The starting design is an 82-residue minibinder that lays two helices against thiamine-phosphate synthase from Pseudoscardovia.

Target sequence: MNNPTENPMNDTQNPTSDSAAAAPAPFDGARNRERIRRAMTAYFVLGPQDVEPLGRTVLDAVKQALAGGITFLQLRAKPGDAGDILELARQISAILPQGEPGIDRPYFVIDDRVDVAWAARQEGLKVDGVHVGQTDLPVRHVRALLGDDAVIGLSTGSVAEAQAAAPLADIIDYVGIGPYHDTISKADAPDGLGAERFAAVSRAARPLPNCAIGGVTPEDAPQIAANGGDGLCVISFICRAPSIEHAAYELRSAWENAR

Starting design: MDEDEDEDEDEDDDEDSEEEREFKDISKYFLKQFKKAIKQNDKEGLKIVKELLEALVKRFPKNEEFKQFIKQILPKIKEGLS

Predicted starting complex, target first:
Amino acid sequence: MNNPTENPMNDTQNPTSDSAAAAPAPFDGARNRERIRRAMTAYFVLGPQDVEPLGRTVLDAVKQALAGGITFLQLRAKPGDAGDILELARQISAILPQGEPGIDRPYFVIDDRVDVAWAARQEGLKVDGVHVGQTDLPVRHVRALLGDDAVIGLSTGSVAEAQAAAPLADIIDYVGIGPYHDTISKADAPDGLGAERFAAVSRAARPLPNCAIGGVTPEDAPQIAANGGDGLCVISFICRAPSIEHAAYELRSAWENAR
Amino acid sequence: MDEDEDEDEDEDDDEDSEEEREFKDISKYFLKQFKKAIKQNDKEGLKIVKELLEALVKRFPKNEEFKQFIKQILPKIKEGLS
């Protein structure tokens, strides 16, 4: 575990108040909460299963999505063995811009496989952390395995799950809220939340940043932003687009215009 | 992004200590990753599991149940790497 310097972004000009109530210091660096909130804007999830049936590769899809301006990337390879996932992570890391996630480049996380994310980080790859589901390894153990500077996201599909996640804001860094619409992207997906239940889940998850996932498109951005969302998370909208670069641009622009 | 993991049928028992439950969760995870790597002939995956377990021994130096689990599984991992 290394670094980072705690740097509360106190710019300053604190009003003169009679108490210095200590708000919890935000994490600095990659785990800075507001940096992650901004990075939810255009969140792209893909794996080989999403692009290879279309004659595309993961690496070329990522190159085009980067050119389109995505702000967050998740490698979700199912099925896949650890060696294959790690090799894809090496390839993706090699094409990510240098610098800090959320400033100079998108964030990059691995889905599910905490062990692969750990190994990638031991190699010095630009893998910032993991995204896990409710039935995966409990997030306290994920934090213990990956250390204090890793980014951890958690899938959240109900008010109850969001209520359980909110007290863990020092352990996890964001939630993915879905599915928003009914979708065929995953077998056994629950019925879509819709706008009203999304709003309830997003409120219950505060102060954690969130992104909306599950059948979302740029068209949903105004409704999601109005209901407490922080960004859009897609798989097919980008993977299946005639131009991956343009679809990524559309996703990012729609959010920026709606917020 | 949703969970895709096999469900374990272990049911929580209110009599288990929190440390015992934490050990059960961690050991289930490693056993699962070990079994996947063997089934797939994934030597990189076995190497990852071995290295992560060795790192965990350093992190949890006083947990005797975890030490015993590690002692039992590491030889099997090394055998799979040969």

All structures and outcomes here are computed, so each verdict rests on a predicted interface and not on an experiment.

On binder helix 1, Glu22, Asp25 and Ile26 gather around target His141, while Tyr29 and Gln33 hydrogen-bond to the target stretch from Arg113 to Asp115. In the following loop, binder Asp42 hydrogen-bonds to the backbone of target Ala82 and Gly83. Helix 2 runs from a salt bridge between binder Glu44 and target Arg90, across target Trp118, to target Ala144 and Leu145. Every swap is made in the binder and judged against the reference, meaning the best design so far.

## Round 1

Predicted binding strength for the Glu3Val+Glu22Asn variant seems about level with that of the starting design. Binder position 3 lies in a loop and has no lasting contact with the target as either residue. On helix 1, Asn22 rests against target His141 as the glutamate does and adds a hydrogen bond to it. The extra bond brings no evident gain, and the starting design remains the reference.

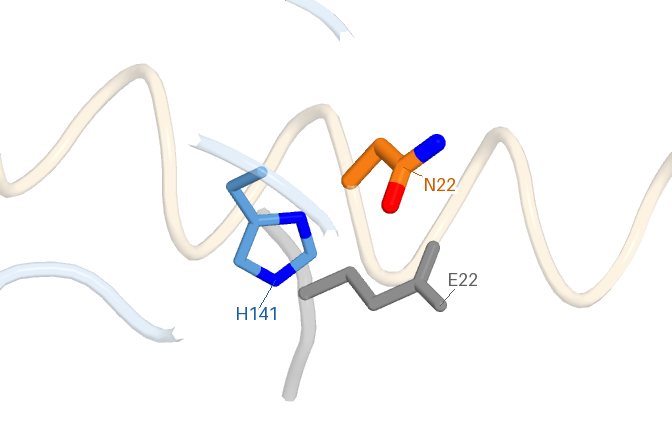
Glu22Asn beside target His141, with the old side chain in gray, the new one in orange and the target residue in blue. In every panel, a dashed line is a polar contact in that particular model; some don't hold up in repeat predictions, and the text doesn't count them.

## Round 2

Consider Glu51Leu+Ile70Ala. Relative to the reference, the computed affinity is raised. Position 51 on binder helix 2 lies against target Trp118 before and after the swap, and a nonpolar leucine plausibly suits the indole ring better than a charged glutamate does. Position 70, on binder helix 3, has no persistent target contact either way. Leu51 is thus the likelier cause, although it is not tested alone. Both swaps are carried forward.

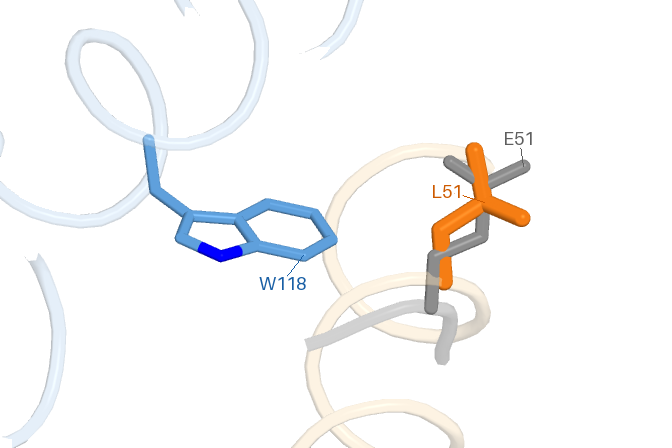
Glu51Leu next to target Trp118.

## Round 3

With Gln33Phe+Glu44Asp, the predicted affinity falls sharply. The variant cannot be placed on the target with confidence, so its contacts are unknown. In the reference, binder Gln33 hydrogen-bonds to target Arg113, and binder Glu44 pairs with target Arg90. Phenylalanine cannot make that hydrogen bond, and the shorter aspartate may not reach its partner. Either could be responsible, and neither is kept.

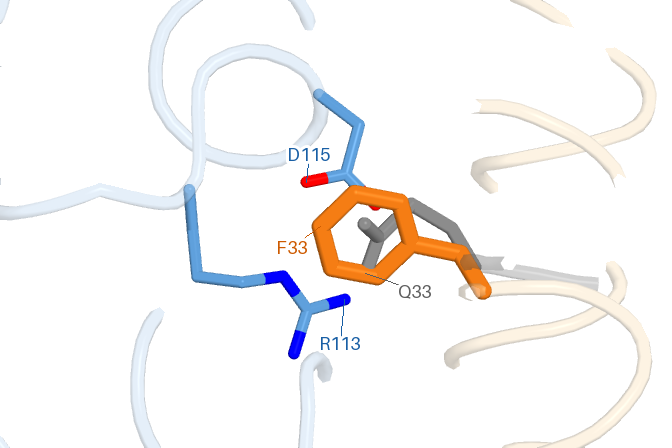
Gln33Phe with target Arg113 and Asp115.

## Round 4

If Asp25Gly+Asp42Glu goes ahead, the reference is expected to remain the better binder. Binder Asp25 touches target Pro138 and hydrogen-bonds to target His141, whereas glycine only grazes the surface and may also loosen helix 1. In the binder loop, Glu42 preserves the backbone hydrogen bonds to target Ala82 and Gly83 and still sits near the like charge of target Asp81. The visible loss is at position 25, but the two effects are not separated. The pair is dropped.

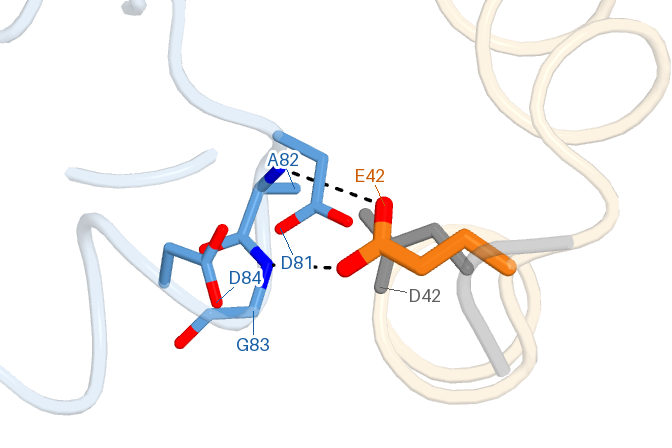
Asp42Glu alongside target Asp81, Ala82, Gly83 and Asp84.

## Round 5

Modelled binding strength for the Ile26Val+Arg59Gln variant seems far lower than for the reference. Binder Ile26 lightly touches target Leu137, His141 and Leu145, and the smaller valine brushes only the last of these. On helix 2, Gln59 loses the arginine's hydrogen bond to the backbone of target Ala144 and scarcely reaches that residue. Binder Asp25 also slips off target Pro138. Both helices appear to lose their hold at this end of the site, and the reference stands.

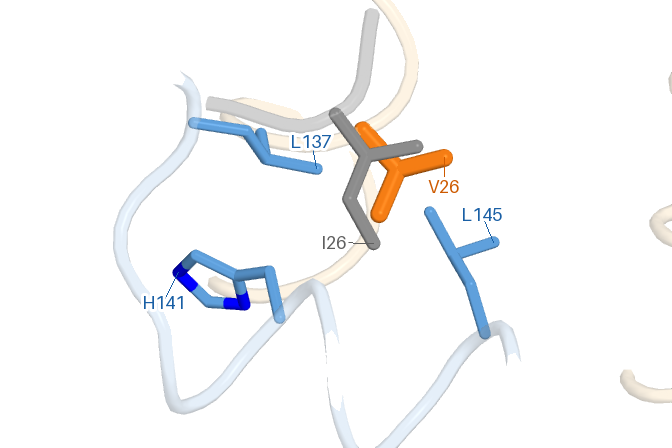
Ile26Val near target Leu137, His141 and Leu145.

## Round 6

Consider Tyr29Val+Lys36Asp. Against the reference, the predicted affinity is greatly lowered. No reliable bound arrangement emerges. Valine lacks the reach and the hydroxyl with which binder Tyr29 hydrogen-bonds to target Val114 and Asp115. Replacing binder Lys36 with aspartate should relieve repulsion from target Arg113, but any such benefit fails to rescue the pair, which is discarded.

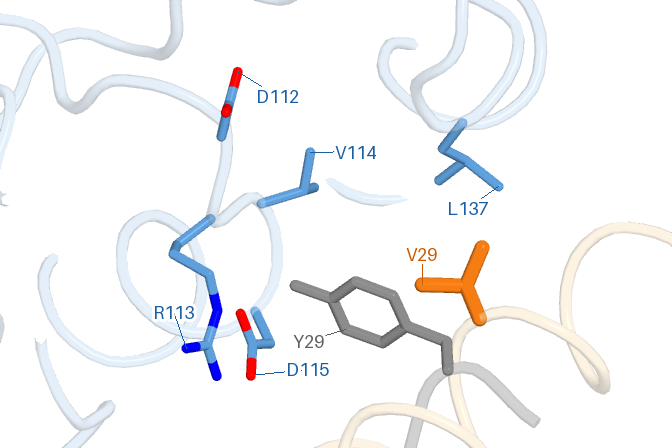
Tyr29Val among target Arg113, Val114, Asp115 and Leu137.

## Round 7

With Ala55Leu+Leu56Trp, the computed affinity drops steeply. Both swaps add bulk to binder helix 2. Leu55 still meets target Trp118, but Trp56 gives up the leucine's contact with target Leu145 and finds no stable replacement. Farther along the helix, binder Ile48 loses target Leu86. This suggests that the larger side chains shift the helix, and neither is retained.

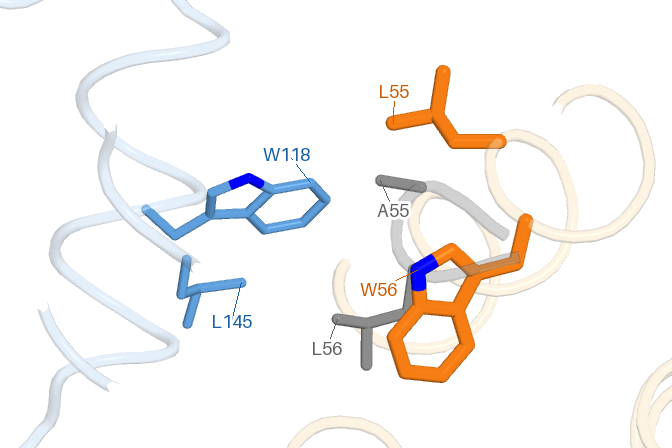
Ala55Leu+Leu56Trp with target Trp118 and Leu145.

## Round 8

If Asp42Gln+Leu51Val goes ahead, the reference is predicted to be the better binder by a wide margin. The variant's position on the target is uncertain, so only the old contacts offer clues. Glutamine may fit the backbone of target Ala82 and Gly83 less well than the compact binder Asp42. Valine is shorter than leucine and less favorable in a helix, so it may cover target Trp118 poorly. The reference is unchanged.

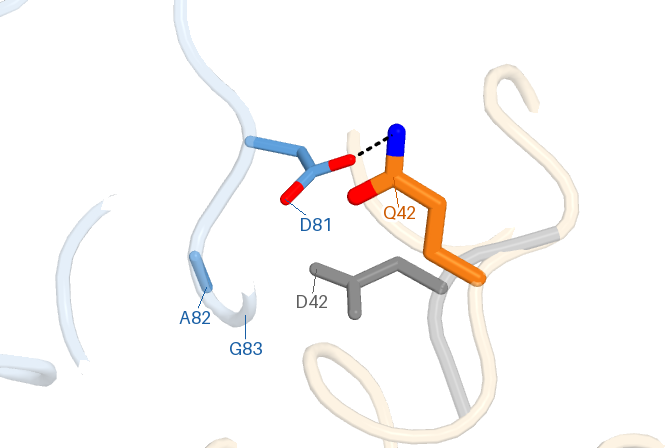
Asp42Gln beside target Asp81, Ala82 and Gly83.

## Round 9

Predicted binding strength for the Glu22Gln+Tyr29Glu variant seems much lower than for the reference. Binder Gln22 keeps the contact with target His141. Binder Glu29 still touches target Leu137 but loses the tyrosine's packing and hydrogen bonds at target Val114 and Asp115, and binder Asp25 leaves target Pro138. Trading an aromatic ring for a negative charge near an acidic target residue is the more plausible cause. Both swaps are set aside.

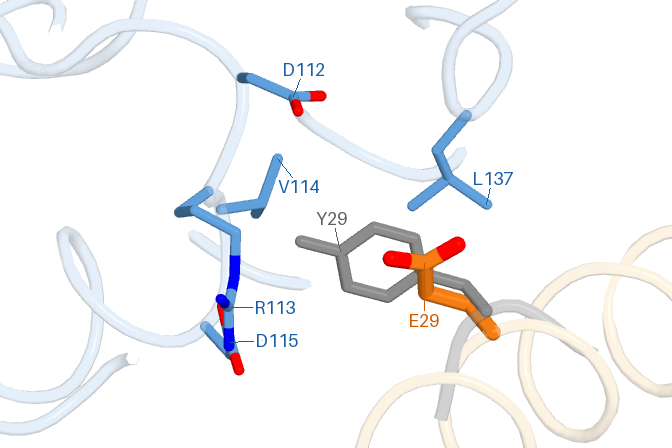
Tyr29Glu with target Asp112 through Asp115 and Leu137.

## Round 10

Consider Leu56Ala. Relative to the reference, the modelled affinity is raised. On helix 2, the alanine only skims target Leu145, but binder Phe60 now settles against target Ala144, so the smaller residue may let its neighbors approach the target. The gain comes even though binder Tyr29 loses hydrogen bonds to the target's Val114 backbone and Asp115 side chain, and binder Ile48 loses target Leu86. The contacts therefore explain it only in part. Ala56 joins the reference.

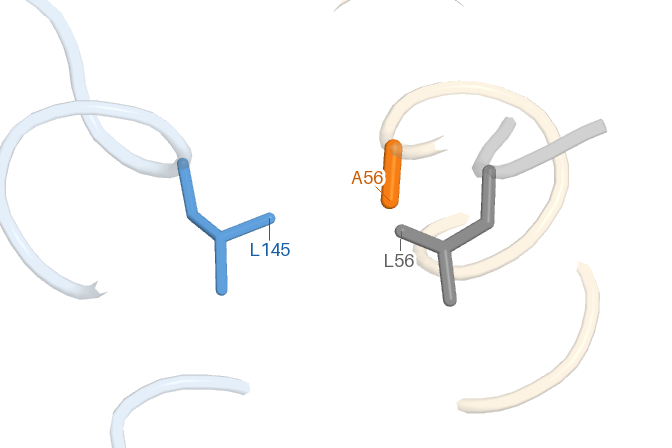
Leu56Ala next to target Leu145.

## Round 11

With Gln40Tyr+Leu51Ile, the expected affinity falls a long way. Late in binder helix 1, Gln40 rests on target Asp81, which the tyrosine hardly touches. Binder Ile51 stays against target Trp118, although its branching close to the backbone may suit the helix less well than leucine does. These modest changes in contact do not account for so large a loss. Neither swap is adopted.

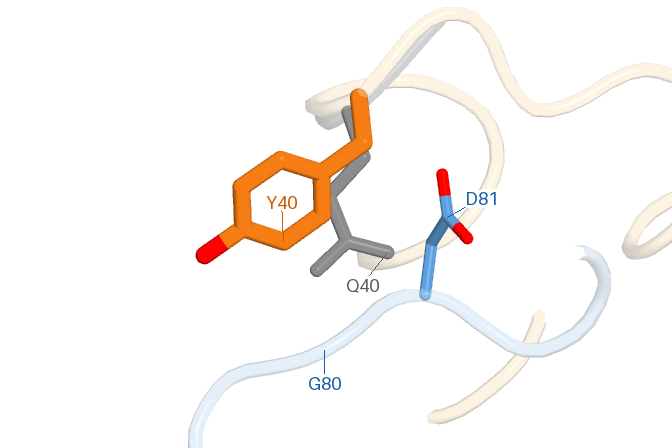
Gln40Tyr near target Gly80 and Asp81.

## Round 12

If Leu52Phe+Arg59Val goes ahead, the reference is predicted to be outperformed. Binder Phe52 keeps the leucine's contacts with target Asp115 and Trp118 and extends to target Val114 and Leu145. Binder Val59 exchanges the arginine's backbone hydrogen bonds for packing against target Ala144 and Leu145. Binder Tyr29 regains its lost hydrogen bonds, while binder Gln33 stops touching target Asp115. Fuller nonpolar coverage by helix 2 probably underlies the gain, which belongs to the two swaps jointly. Both are carried forward.

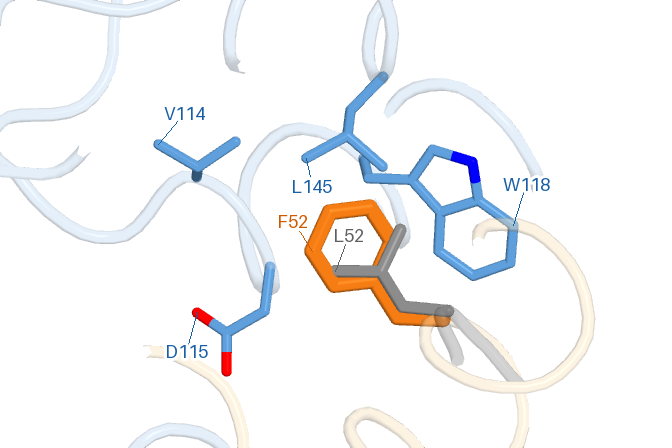
Leu52Phe among target Val114, Asp115, Trp118 and Leu145.

## Round 13

Computed binding strength for the Phe60Pro variant seems far lower than for the reference. From the loop after helix 2, binder Phe60 covers target His141, Ala144 and Leu145, whereas proline makes no lasting contact. Helix 1 is affected too, with binder Asp25 and Gln33 losing their packing on target Pro138 and Arg113, respectively. This lone swap shows that position 60 matters, whether through the missing ring or the constrained backbone of proline. Phe60 stays.

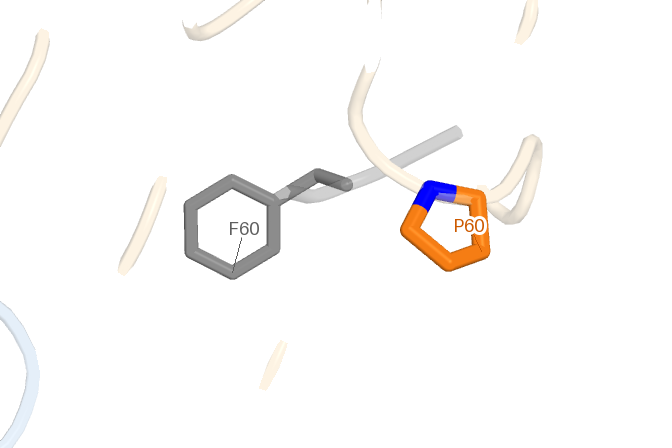
Phe60Pro, with the old binder overlaid on the new pose.

## Round 14

Consider Tyr29Ile+Gln33Trp. Relative to the reference, the predicted affinity is neither clearly raised nor lowered. Binder Ile29 touches only target Leu137, and the hydrogen bonds from both positions disappear. However, binder Trp33 spreads over target Arg113, Val114 and Asp115. Elsewhere, binder Lys28 gains target Asp136 and binder Ile48 loses target Ala82. The tryptophan may compensate by covering much of the surface that the tyrosine vacates. With no clear gain, the reference holds.

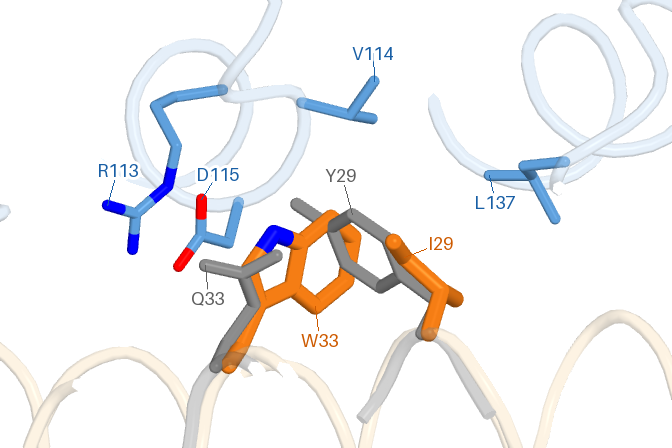
Tyr29Ile+Gln33Trp with target Arg113, Val114, Asp115 and Leu137.

## Round 15

With Lys36Trp+Asp42Phe, the modelled affinity falls heavily. The swaps remove like charges near target Arg113 and Asp81, yet the variant has no dependable placement. A phenylalanine side chain cannot accept hydrogen bonds from the backbone of target Ala82 and Gly83 as binder Asp42 can, and two large rings may crowd this edge of the site. The pair is rejected.

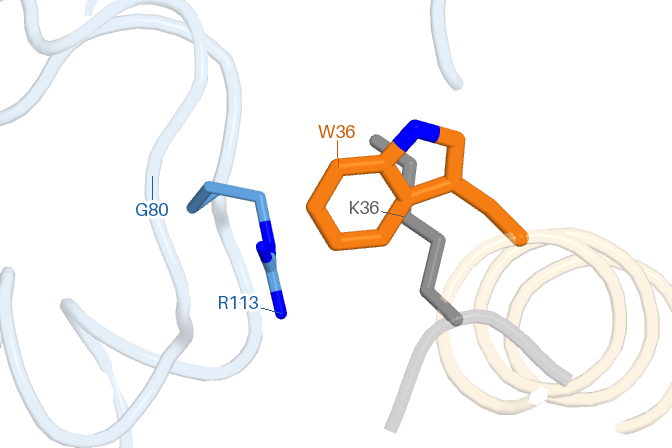
Lys36Trp near target Gly80 and Arg113.

## Round 16

If Gln40Asn+Ile48Glu goes ahead, the reference is expected to stay the better binder. Binder Asn40 adds a hydrogen bond to target Asp81. On helix 2, Glu48 keeps contact with target Leu86 and Ala119, loses target Ala82 and Asp115, and brings a negative charge close to target Glu123. Placing a charge in this largely nonpolar spot probably outweighs the new bond, and neither swap is kept.

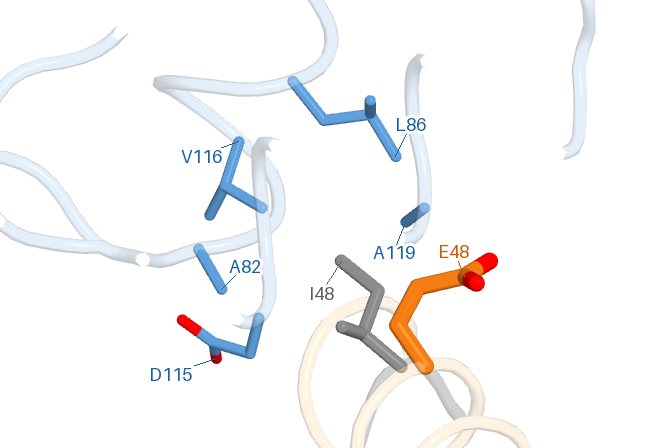
Ile48Glu among target Ala82, Leu86, Asp115 and Ala119.

## The resulting design

The best design is the reference set in round 12, which carries Glu51Leu+Leu52Phe+Leu56Ala+Arg59Val+Ile70Ala. It is predicted to bind far better than the starting design, and its interface is modelled with confidence.

Final design: MDEDEDEDEDEDDDEDSEEEREFKDISKYFLKQFKKAIKQNDKEGLKIVKLFLEAAVKVFPKNEEFKQFAKQILPKIKEGLS

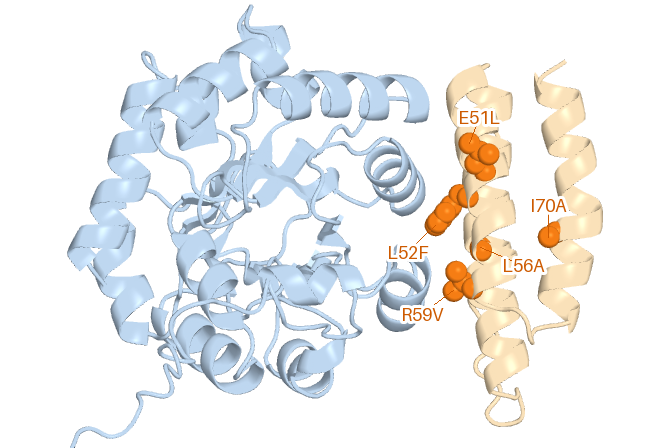
The whole final complex, with the target in pale blue, the binder in pale orange and the side chains that differ from the start as orange spheres.

The predictions favor a nonpolar binder face over target Trp118, Ala144 and Leu145, made of leucine at 51, phenylalanine at 52 and 60, and valine at 59. They also favor small residues at binder positions 55 and 56 and a nonpolar Ile48. Only positions 56 and 60 are tested alone, so the other preferences are inferred from pairs.

Around that face, the predictions favor keeping the binder's polar anchors: Asp25 at target His141, Asp42 at the backbone of target Ala82 and Gly83, and Glu44 at target Arg90. Target Val114 and Asp115 appear to need a large aromatic from helix 1, either Tyr29 or, about equally, Trp33 paired with Ile29. Binder position 22 tolerates asparagine.

The binder changes to avoid are those that accompany predicted losses: added bulk at 55 and 56, valine or isoleucine at 51, glutamate at 29 or 48, replacement of Asp42, and proline at 60.